# A nanobody interface on a MarR family regulator

The target was a MarR family DNA-binding transcriptional regulator from Succinivibrio.

Target sequence: MKHCIVALSSTLHRFAREFLERQLKENGLKGIVPSHGDILASLYQKQTLTMQELAGRINRTKATTTVLVDKLEKLELVSRVKSEKDSRVYLVSLTEKGKSYEQLFNQIAENMNSRVMNNLTEDEANLLENLLTRAISGFNK

Starting nanobody, numbered sequentially: QVQLQESGGGLVQAGGSLRLSCAVSGIIFSSAIMYWYRQAPGKQRELVAIIFTSGNTNYADSAKGRFTISRDNTKNTVYLQMDNLKPEDTAVYYCNAEEDDENYWGQGTQVTVSS

Predicted complex (target, then binder):
Amino acid sequence: MKHCIVALSSTLHRFAREFLERQLKENGLKGIVPSHGDILASLYQKQTLTMQELAGRINRTKATTTVLVDKLEKLELVSRVKSEKDSRVYLVSLTEKGKSYEQLFNQIAENMNSRVMNNLTEDEANLLENLLTRAISGFNK
Amino acid sequence: QVQLQESGGGLVQAGGSLRLSCAVSGIIFSSAIMYWYRQAPGKQRELVAIIFTSGNTNYADSAKGRFTISRDNTKNTVYLQMDNLKPEDTAVYYCNAEEDDENYWGQGTQVTVSS
């Protein structure tokens, strides 16, 4: 039996990541990958997070998350301090510069959405999202 | 040798306008993210505006609607148009270039807004 759903979803995801990488590079963020953007997006939602909370939110190991945060800190987009309650825990927060980048990342997200929606009506997009959600839920049980 | 030279500062009455310029040499200007910062006496330096290599711009809340950052890649120059100036805008304004994770700073230009 032939179904292309998984293969098409993988292709869409790969092209979406390539699009994000181009958008970041076009804006002068040559050393920034989409996973750095995921960290920033988490911090735009909640201004301060532990390294463990960030790792969970972006679905990465703590070690990988540390490497990503190191880059963002070098760029002065985030800062990192030890928790007063537990010196083994680091808190990561946006800097003023990091907060000001939110508008750029929102524009990039809107550009991505426009690219996906260019070939779909609103009703078709809603149907596709519902159908994909149902397909995904088959792996929950 | 990287050099950033700000100009266009001065004394202006409240409600007035100024245009700051920053001429840049020693880097590939079209590849640099450009920033304007300011520092008032006794205060920390604060971000005012950003212009990315794409031409996309971001502004601090204090600058939105009144200030416009722009760049001319043929002249290696970034600008800050400041309109409807307030005494609270009195500060030294600094140009900052970020290229390949390196940051370069100008000497600053004084802006003084009198009431």

All structures were computed, and every change in binding is a model's prediction rather than a measurement.

## CDR2 and the target's Asn27 and Ser100

The first variant changed the nanobody's threonine 57 to histidine. The threonine only grazed target Gln103. With this mutation, the binder was expected to bind far less tightly, and the starting design stayed. The model could not place the variant with confidence, which such a marginal contact does not explain.

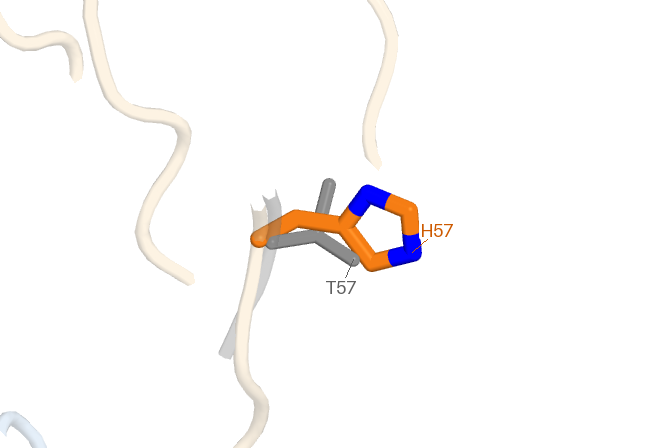
Threonine 57 to histidine, overlaid on the earlier pose, with the old side chain gray, the new one orange and no target residue (blue in other close-ups) near enough to draw. In every panel, a dashed line is a polar contact in that particular model; the text goes by what most predictions agree on, which may be fewer bonds.

Next came asparagine 58 to serine. The asparagine hydrogen-bonded to the backbone of target Ser100 and rested against that residue and Gln103. Predicted affinity was raised, making this the working design. Serine kept the hydrogen bond and the Gln103 contact, and no new interaction accounted for the gain.

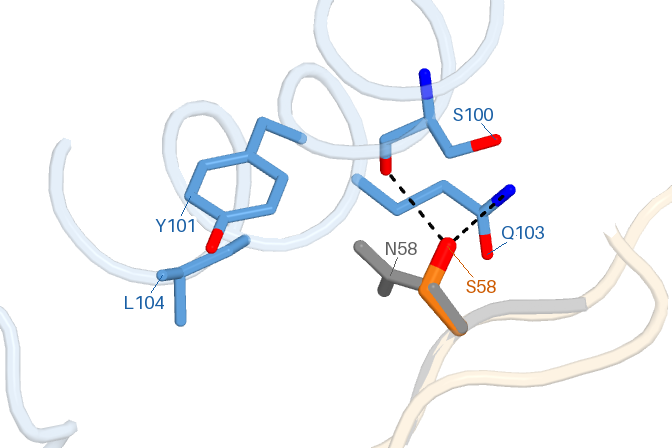
Asparagine 58 to serine, with target Ser100, Tyr101, Gln103 and Leu104.

Threonine 53 to alanine removed a side chain from a position that hydrogen-bonded to the backbone of target Glu26, Asn27 and Gly28 and lay against the latter two. The variant was predicted to bind more strongly and became the working design. Ala53 formed a backbone-to-backbone hydrogen bond with target Asn27, while the binder's Ile33 gained contact with target Leu29. The smaller residue probably let the two backbones settle together.

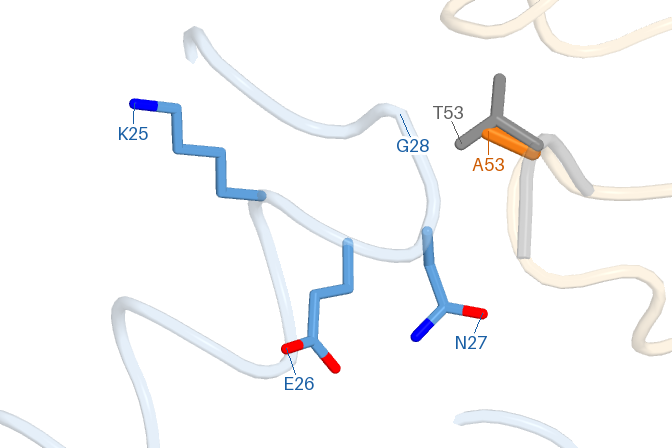
Threonine 53 to alanine, with target Lys25, Glu26, Asn27 and Gly28.

## Around the target's Tyr101 and Lys97

The binder's Phe52 lay against target Asn27, Tyr101 and Leu104. After mutation of phenylalanine 52 to valine, modelled binding was much weaker, and the working design stood. No reliable complex emerged. Valine is hydrophobic, but probably too short to span those three residues.

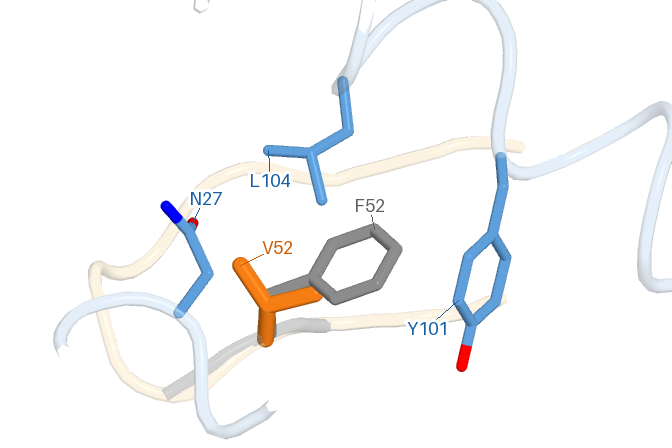
Phenylalanine 52 to valine, overlaid on the earlier pose, with target Asn27, Tyr101 and Leu104.

Phenylalanine 52 to isoleucine put a somewhat longer aliphatic side chain at the same three contacts. Predicted affinity fell sharply, and the mutation was dropped. The binder's position was again uncertain, suggesting that a branched chain could not replace a broad, flat ring.

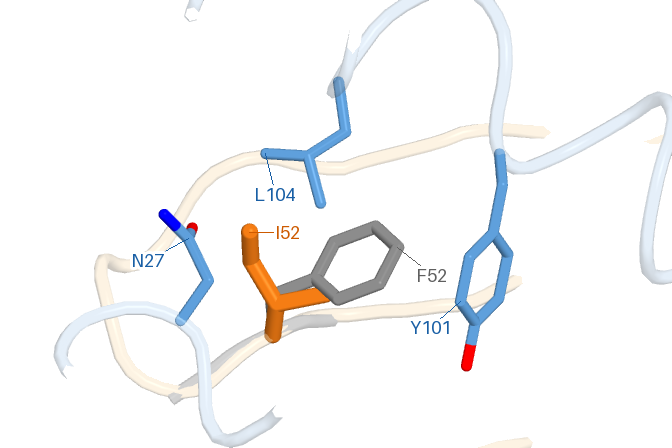
Phenylalanine 52 to isoleucine, overlaid on the earlier pose, with target Asn27, Tyr101 and Leu104.

In CDR3, glutamate 98 to phenylalanine replaced a residue that formed a salt bridge with target Lys97. The binder was expected to bind less tightly, so Glu98 stayed. The ring reached target Leu75, but the binder's Asp101 lost its contact there, and its Tyr35 lost a hydrogen bond to target Lys97. A hydrophobic contact apparently did not repay the loss of the lysine's charged partner.

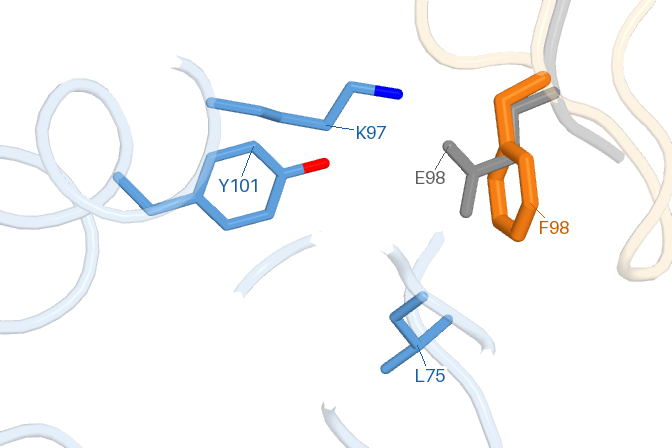
Glutamate 98 to phenylalanine, with target Leu75, Lys97 and Tyr101.

Phenylalanine 52 to serine swapped the ring lying on target Asn27, Tyr101 and Leu104 for a small polar group. Computed affinity was greatly lowered, leaving the working design unchanged. The model found no convincing placement, plausibly because serine would leave most of that surface uncovered.

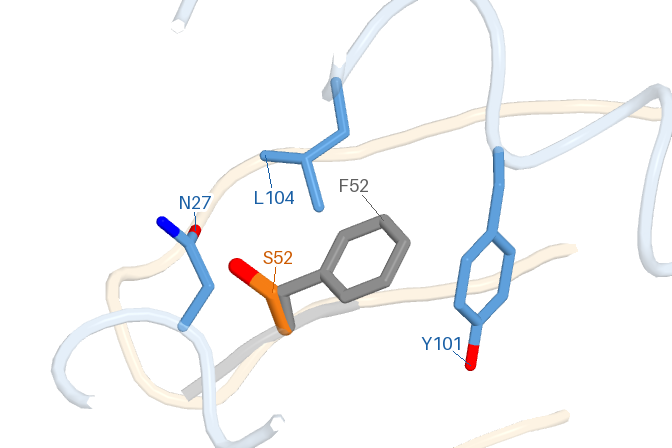
Phenylalanine 52 to serine, overlaid on the earlier pose, with target Asn27, Tyr101 and Leu104.

## The target's 28–31 loop and its neighbors

Alanine 53 to glutamine lengthened the residue that sat against target Asn27 and bonded to its backbone. This variant was predicted to bind much less strongly and was set aside. Glutamine kept those interactions and added packing and a hydrogen bond at target Gly28, but the binder's Ile33 lost target Leu29. As with threonine, the extra bulk may have kept the neighboring loop from seating well.

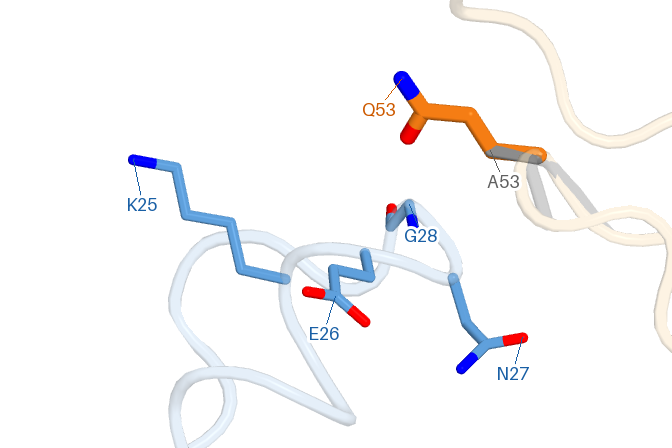
Alanine 53 to glutamine, with target Lys25, Glu26, Asn27 and Gly28.

One variant combined phenylalanine 52 to asparagine, glutamate 98 to tryptophan and aspartate 100 to methionine. Phe52 covered target Asn27, Tyr101 and Leu104, while the two acids paired with target Lys97 and Lys30, respectively. Modelled binding became far weaker, and none of the mutations was kept. There was no dependable structure to inspect. Losing the ring might have been enough, but two salt bridges went with it.

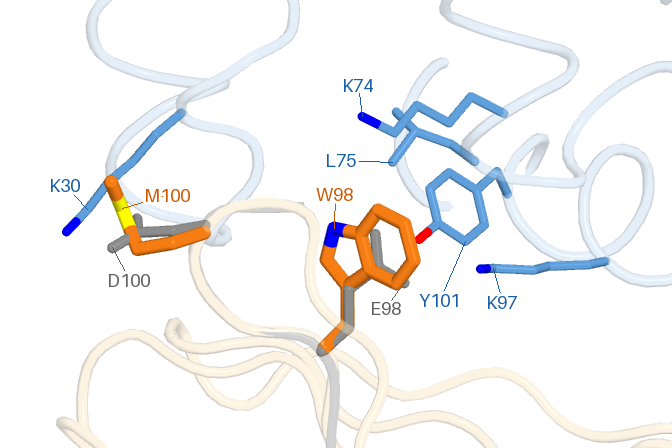
Glutamate 98 to tryptophan and aspartate 100 to methionine, overlaid on the earlier pose, with target Lys30, Lys74, Leu75, Lys97 and Tyr101.

Phenylalanine 52 to glutamate brought a negative charge to the contact with target Asn27, Tyr101 and Leu104. Predicted affinity dropped steeply, so Phe52 remained. The complex could not be modelled confidently. Burying a carboxylate is costly, and none of these three residues offered an opposite charge.

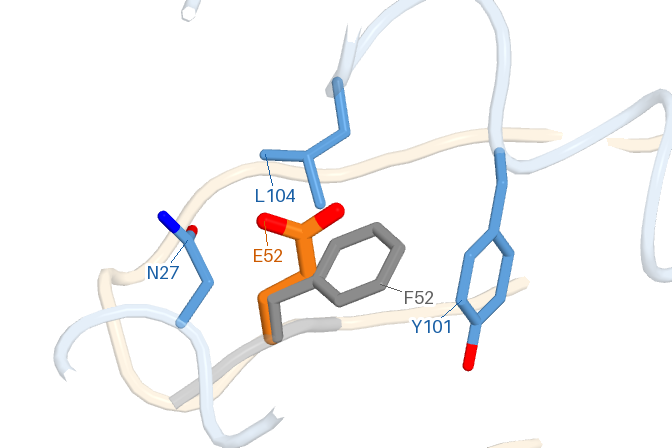
Phenylalanine 52 to glutamate, overlaid on the earlier pose, with target Asn27, Tyr101 and Leu104.

Tyrosine 35 to glutamate, alanine 53 to glutamine and aspartate 101 to tryptophan were tried together. Tyr35 had hydrogen-bonded to target Lys97 and Tyr101, Ala53 had lain on target Asn27, and Asp101 had paired with target Lys71 and touched Leu75. The binder was expected to bind far less tightly, and the working design stood.

Trp101 reached target Leu29, Ile32, Leu75, Leu77, Lys97 and Tyr101, and bonded to the Lys30 backbone. However, Glu35 made no lasting contact, the binder's Gln53 and Ser54 lost their backbone-to-backbone bonds, and its Ile33 left target Leu29. Gln53 had already been costly alone, so the tryptophan's own effect remained unknown.

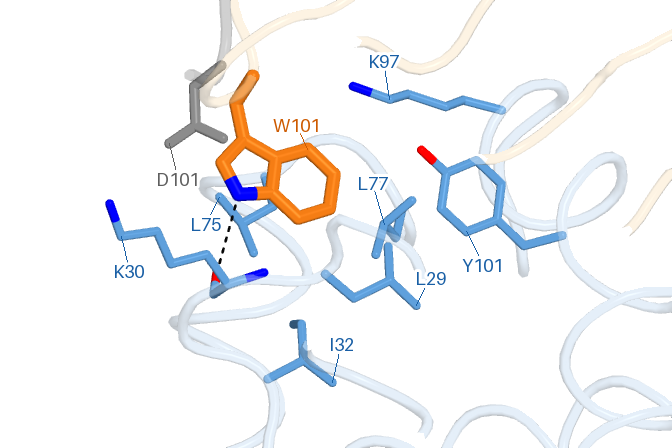
Aspartate 101 to tryptophan, with the old binder overlaid on the new pose, beside target Leu29, Lys30, Ile32, Leu75, Leu77, Lys97 and Tyr101.

Serine 31 to alanine altered a CDR1 residue that only brushed target Gly28 and Lys30. Computed affinity was about the same, and the serine was retained. Alanine still skimmed Gly28, so the hydroxyl probably contributed little.

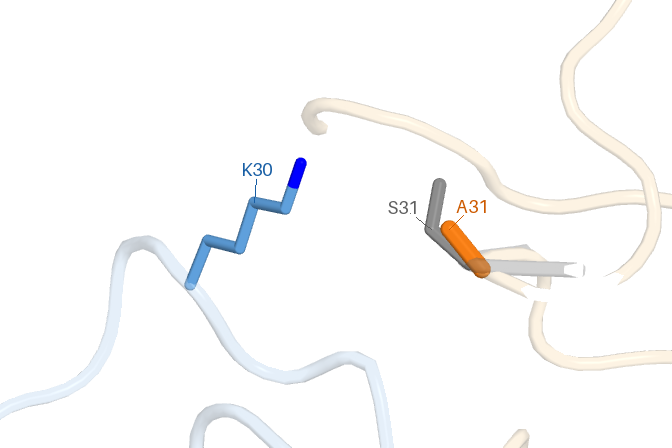
Serine 31 to alanine, with target Lys30.

## The target's 100–104 stretch and Lys71

Phenylalanine 52 to threonine placed a short, branched, polar residue opposite the ring's partners, target Asn27, Tyr101 and Leu104. The variant was predicted to bind much less strongly and was discarded. It had no trustworthy placement, consistent with this patch needing a large aromatic face.

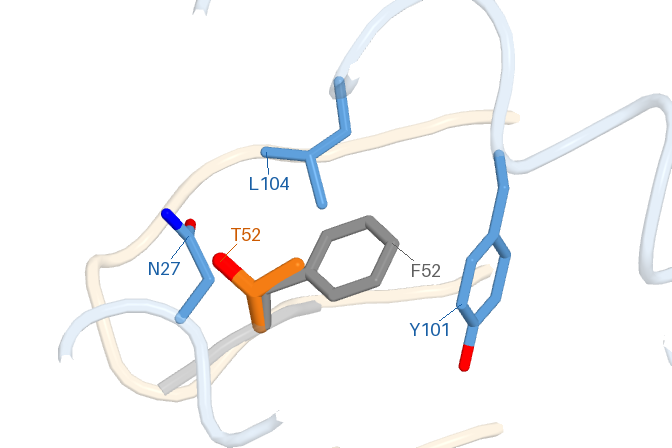
Phenylalanine 52 to threonine, overlaid on the earlier pose, with target Asn27, Tyr101 and Leu104.

Another variant combined isoleucine 50 to leucine, serine 58 to tryptophan and aspartate 101 to methionine. Ile50 had touched target Tyr101, Ser58 had bonded to the target's Ser100 backbone, and Asp101 had met target Lys71 and Leu75. Modelled binding grew stronger, and this became the working design.

Leu50 stayed on target Tyr101, Trp58 lay against target Ser100, and Met101 touched target Gly31, Lys71 and Leu75. Added nonpolar contact may have outweighed the lost polar interactions, including the bond from the binder's Tyr35 to target Lys97. This variant alone could not show which mutation mattered.

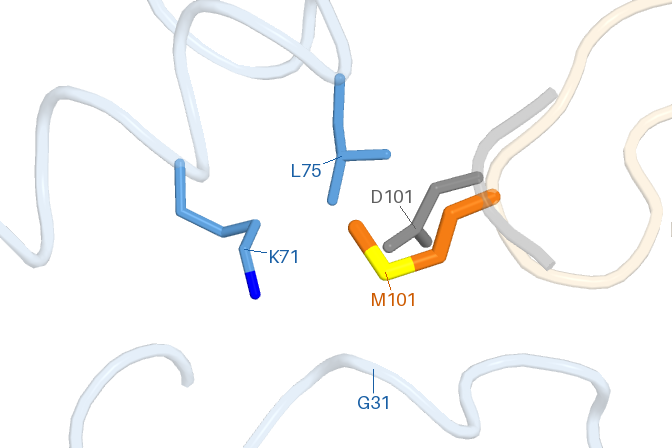
Aspartate 101 to methionine, with target Gly31, Lys71 and Leu75.

Methionine 101 to aspartate reversed the mutation facing target Gly31, Lys71 and Leu75. Predicted affinity stayed about the same, and Met101 was kept. Aspartate restored the salt bridge to Lys71 and still touched Leu75. Either chemistry seemed to serve, so the preceding gain probably came from Leu50, Trp58 or both.

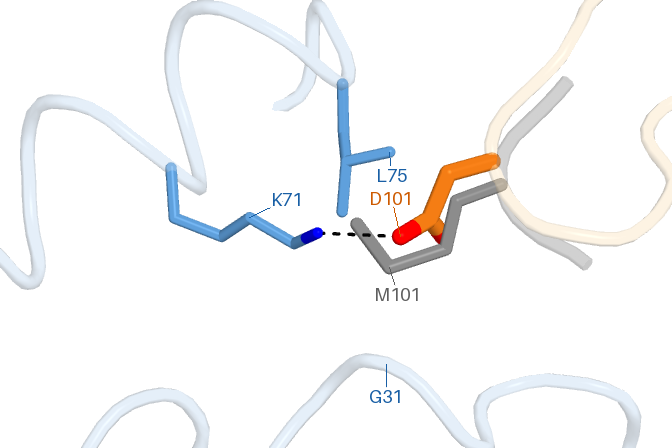
Methionine 101 to aspartate, with target Gly31, Lys71 and Leu75.

Leucine 50 to threonine and threonine 57 to histidine were then combined with methionine 101 to aspartate. Leu50 had rested on target Tyr101, Thr57 had grazed target Gln103, and Met101 had touched target Gly31, Lys71 and Leu75. The binder was expected to bind about as tightly, so the working design stayed.

Thr50 hydrogen-bonded to target Ser100, His57 hardly reached target Gln103, and Asp101 again paired with target Lys71. The histidine, so costly in the starting design, was tolerated in this setting, and the contacts did not reveal why.

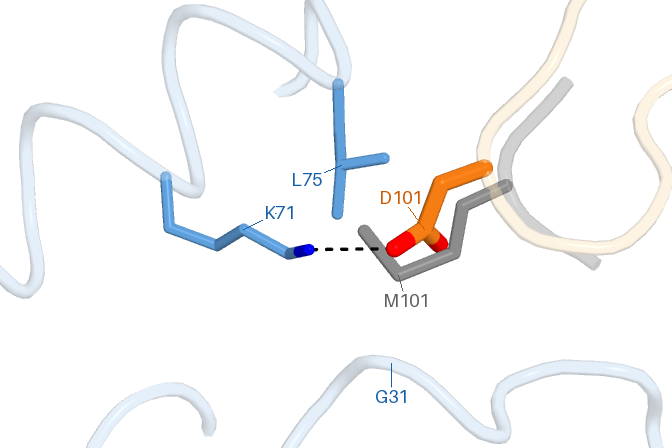
Methionine 101 to aspartate in the triple variant, with target Gly31, Lys71 and Leu75.

## The whole interface

The best design carried isoleucine 50 to leucine, threonine 53 to alanine, asparagine 58 to tryptophan (by way of serine) and aspartate 101 to methionine. It was predicted to bind far more strongly than the starting nanobody, through a confidently modelled interface.

Final sequence: QVQLQESGGGLVQAGGSLRLSCAVSGIIFSSAIMYWYRQAPGKQRELVALIFASGNTWYADSAKGRFTISRDNTKNTVYLQMDNLKPEDTAVYYCNAEEDMENYWGQGTQVTVSS

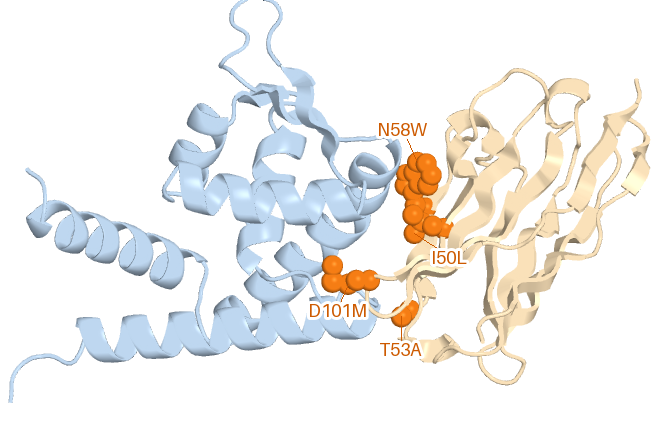
The final complex, with the target pale blue, the binder pale orange and side chains that differ from the start as orange spheres.

Above all, the predictions favored phenylalanine at binder position 52, covering target Asn27, Tyr101 and Leu104. Every aliphatic, polar or charged replacement tried there was strongly disfavored. They preferred alanine to threonine or glutamine at 53, where the binder's backbone met target Asn27, supported by its Ser54 and Asn56. They also favored glutamate over an aromatic ring at 98, opposite target Lys97. The binder's Ile33 on the target's Gly28 and Leu29, and its Tyr35 on target Lys97 and Tyr101, were part of the best interface, though neither was tested alone.

Other binder positions allowed more freedom. At 58, serine was preferred to asparagine, and tryptophan belonged to the best combination. Position 50 accepted leucine or threonine in the combinations tried, 101 took methionine or aspartate, and 31 took serine or alanine. The predictions argued for avoiding loss of the ring at 52, bulk at 53 and loss of the charge at 98, and for caution with histidine at 57.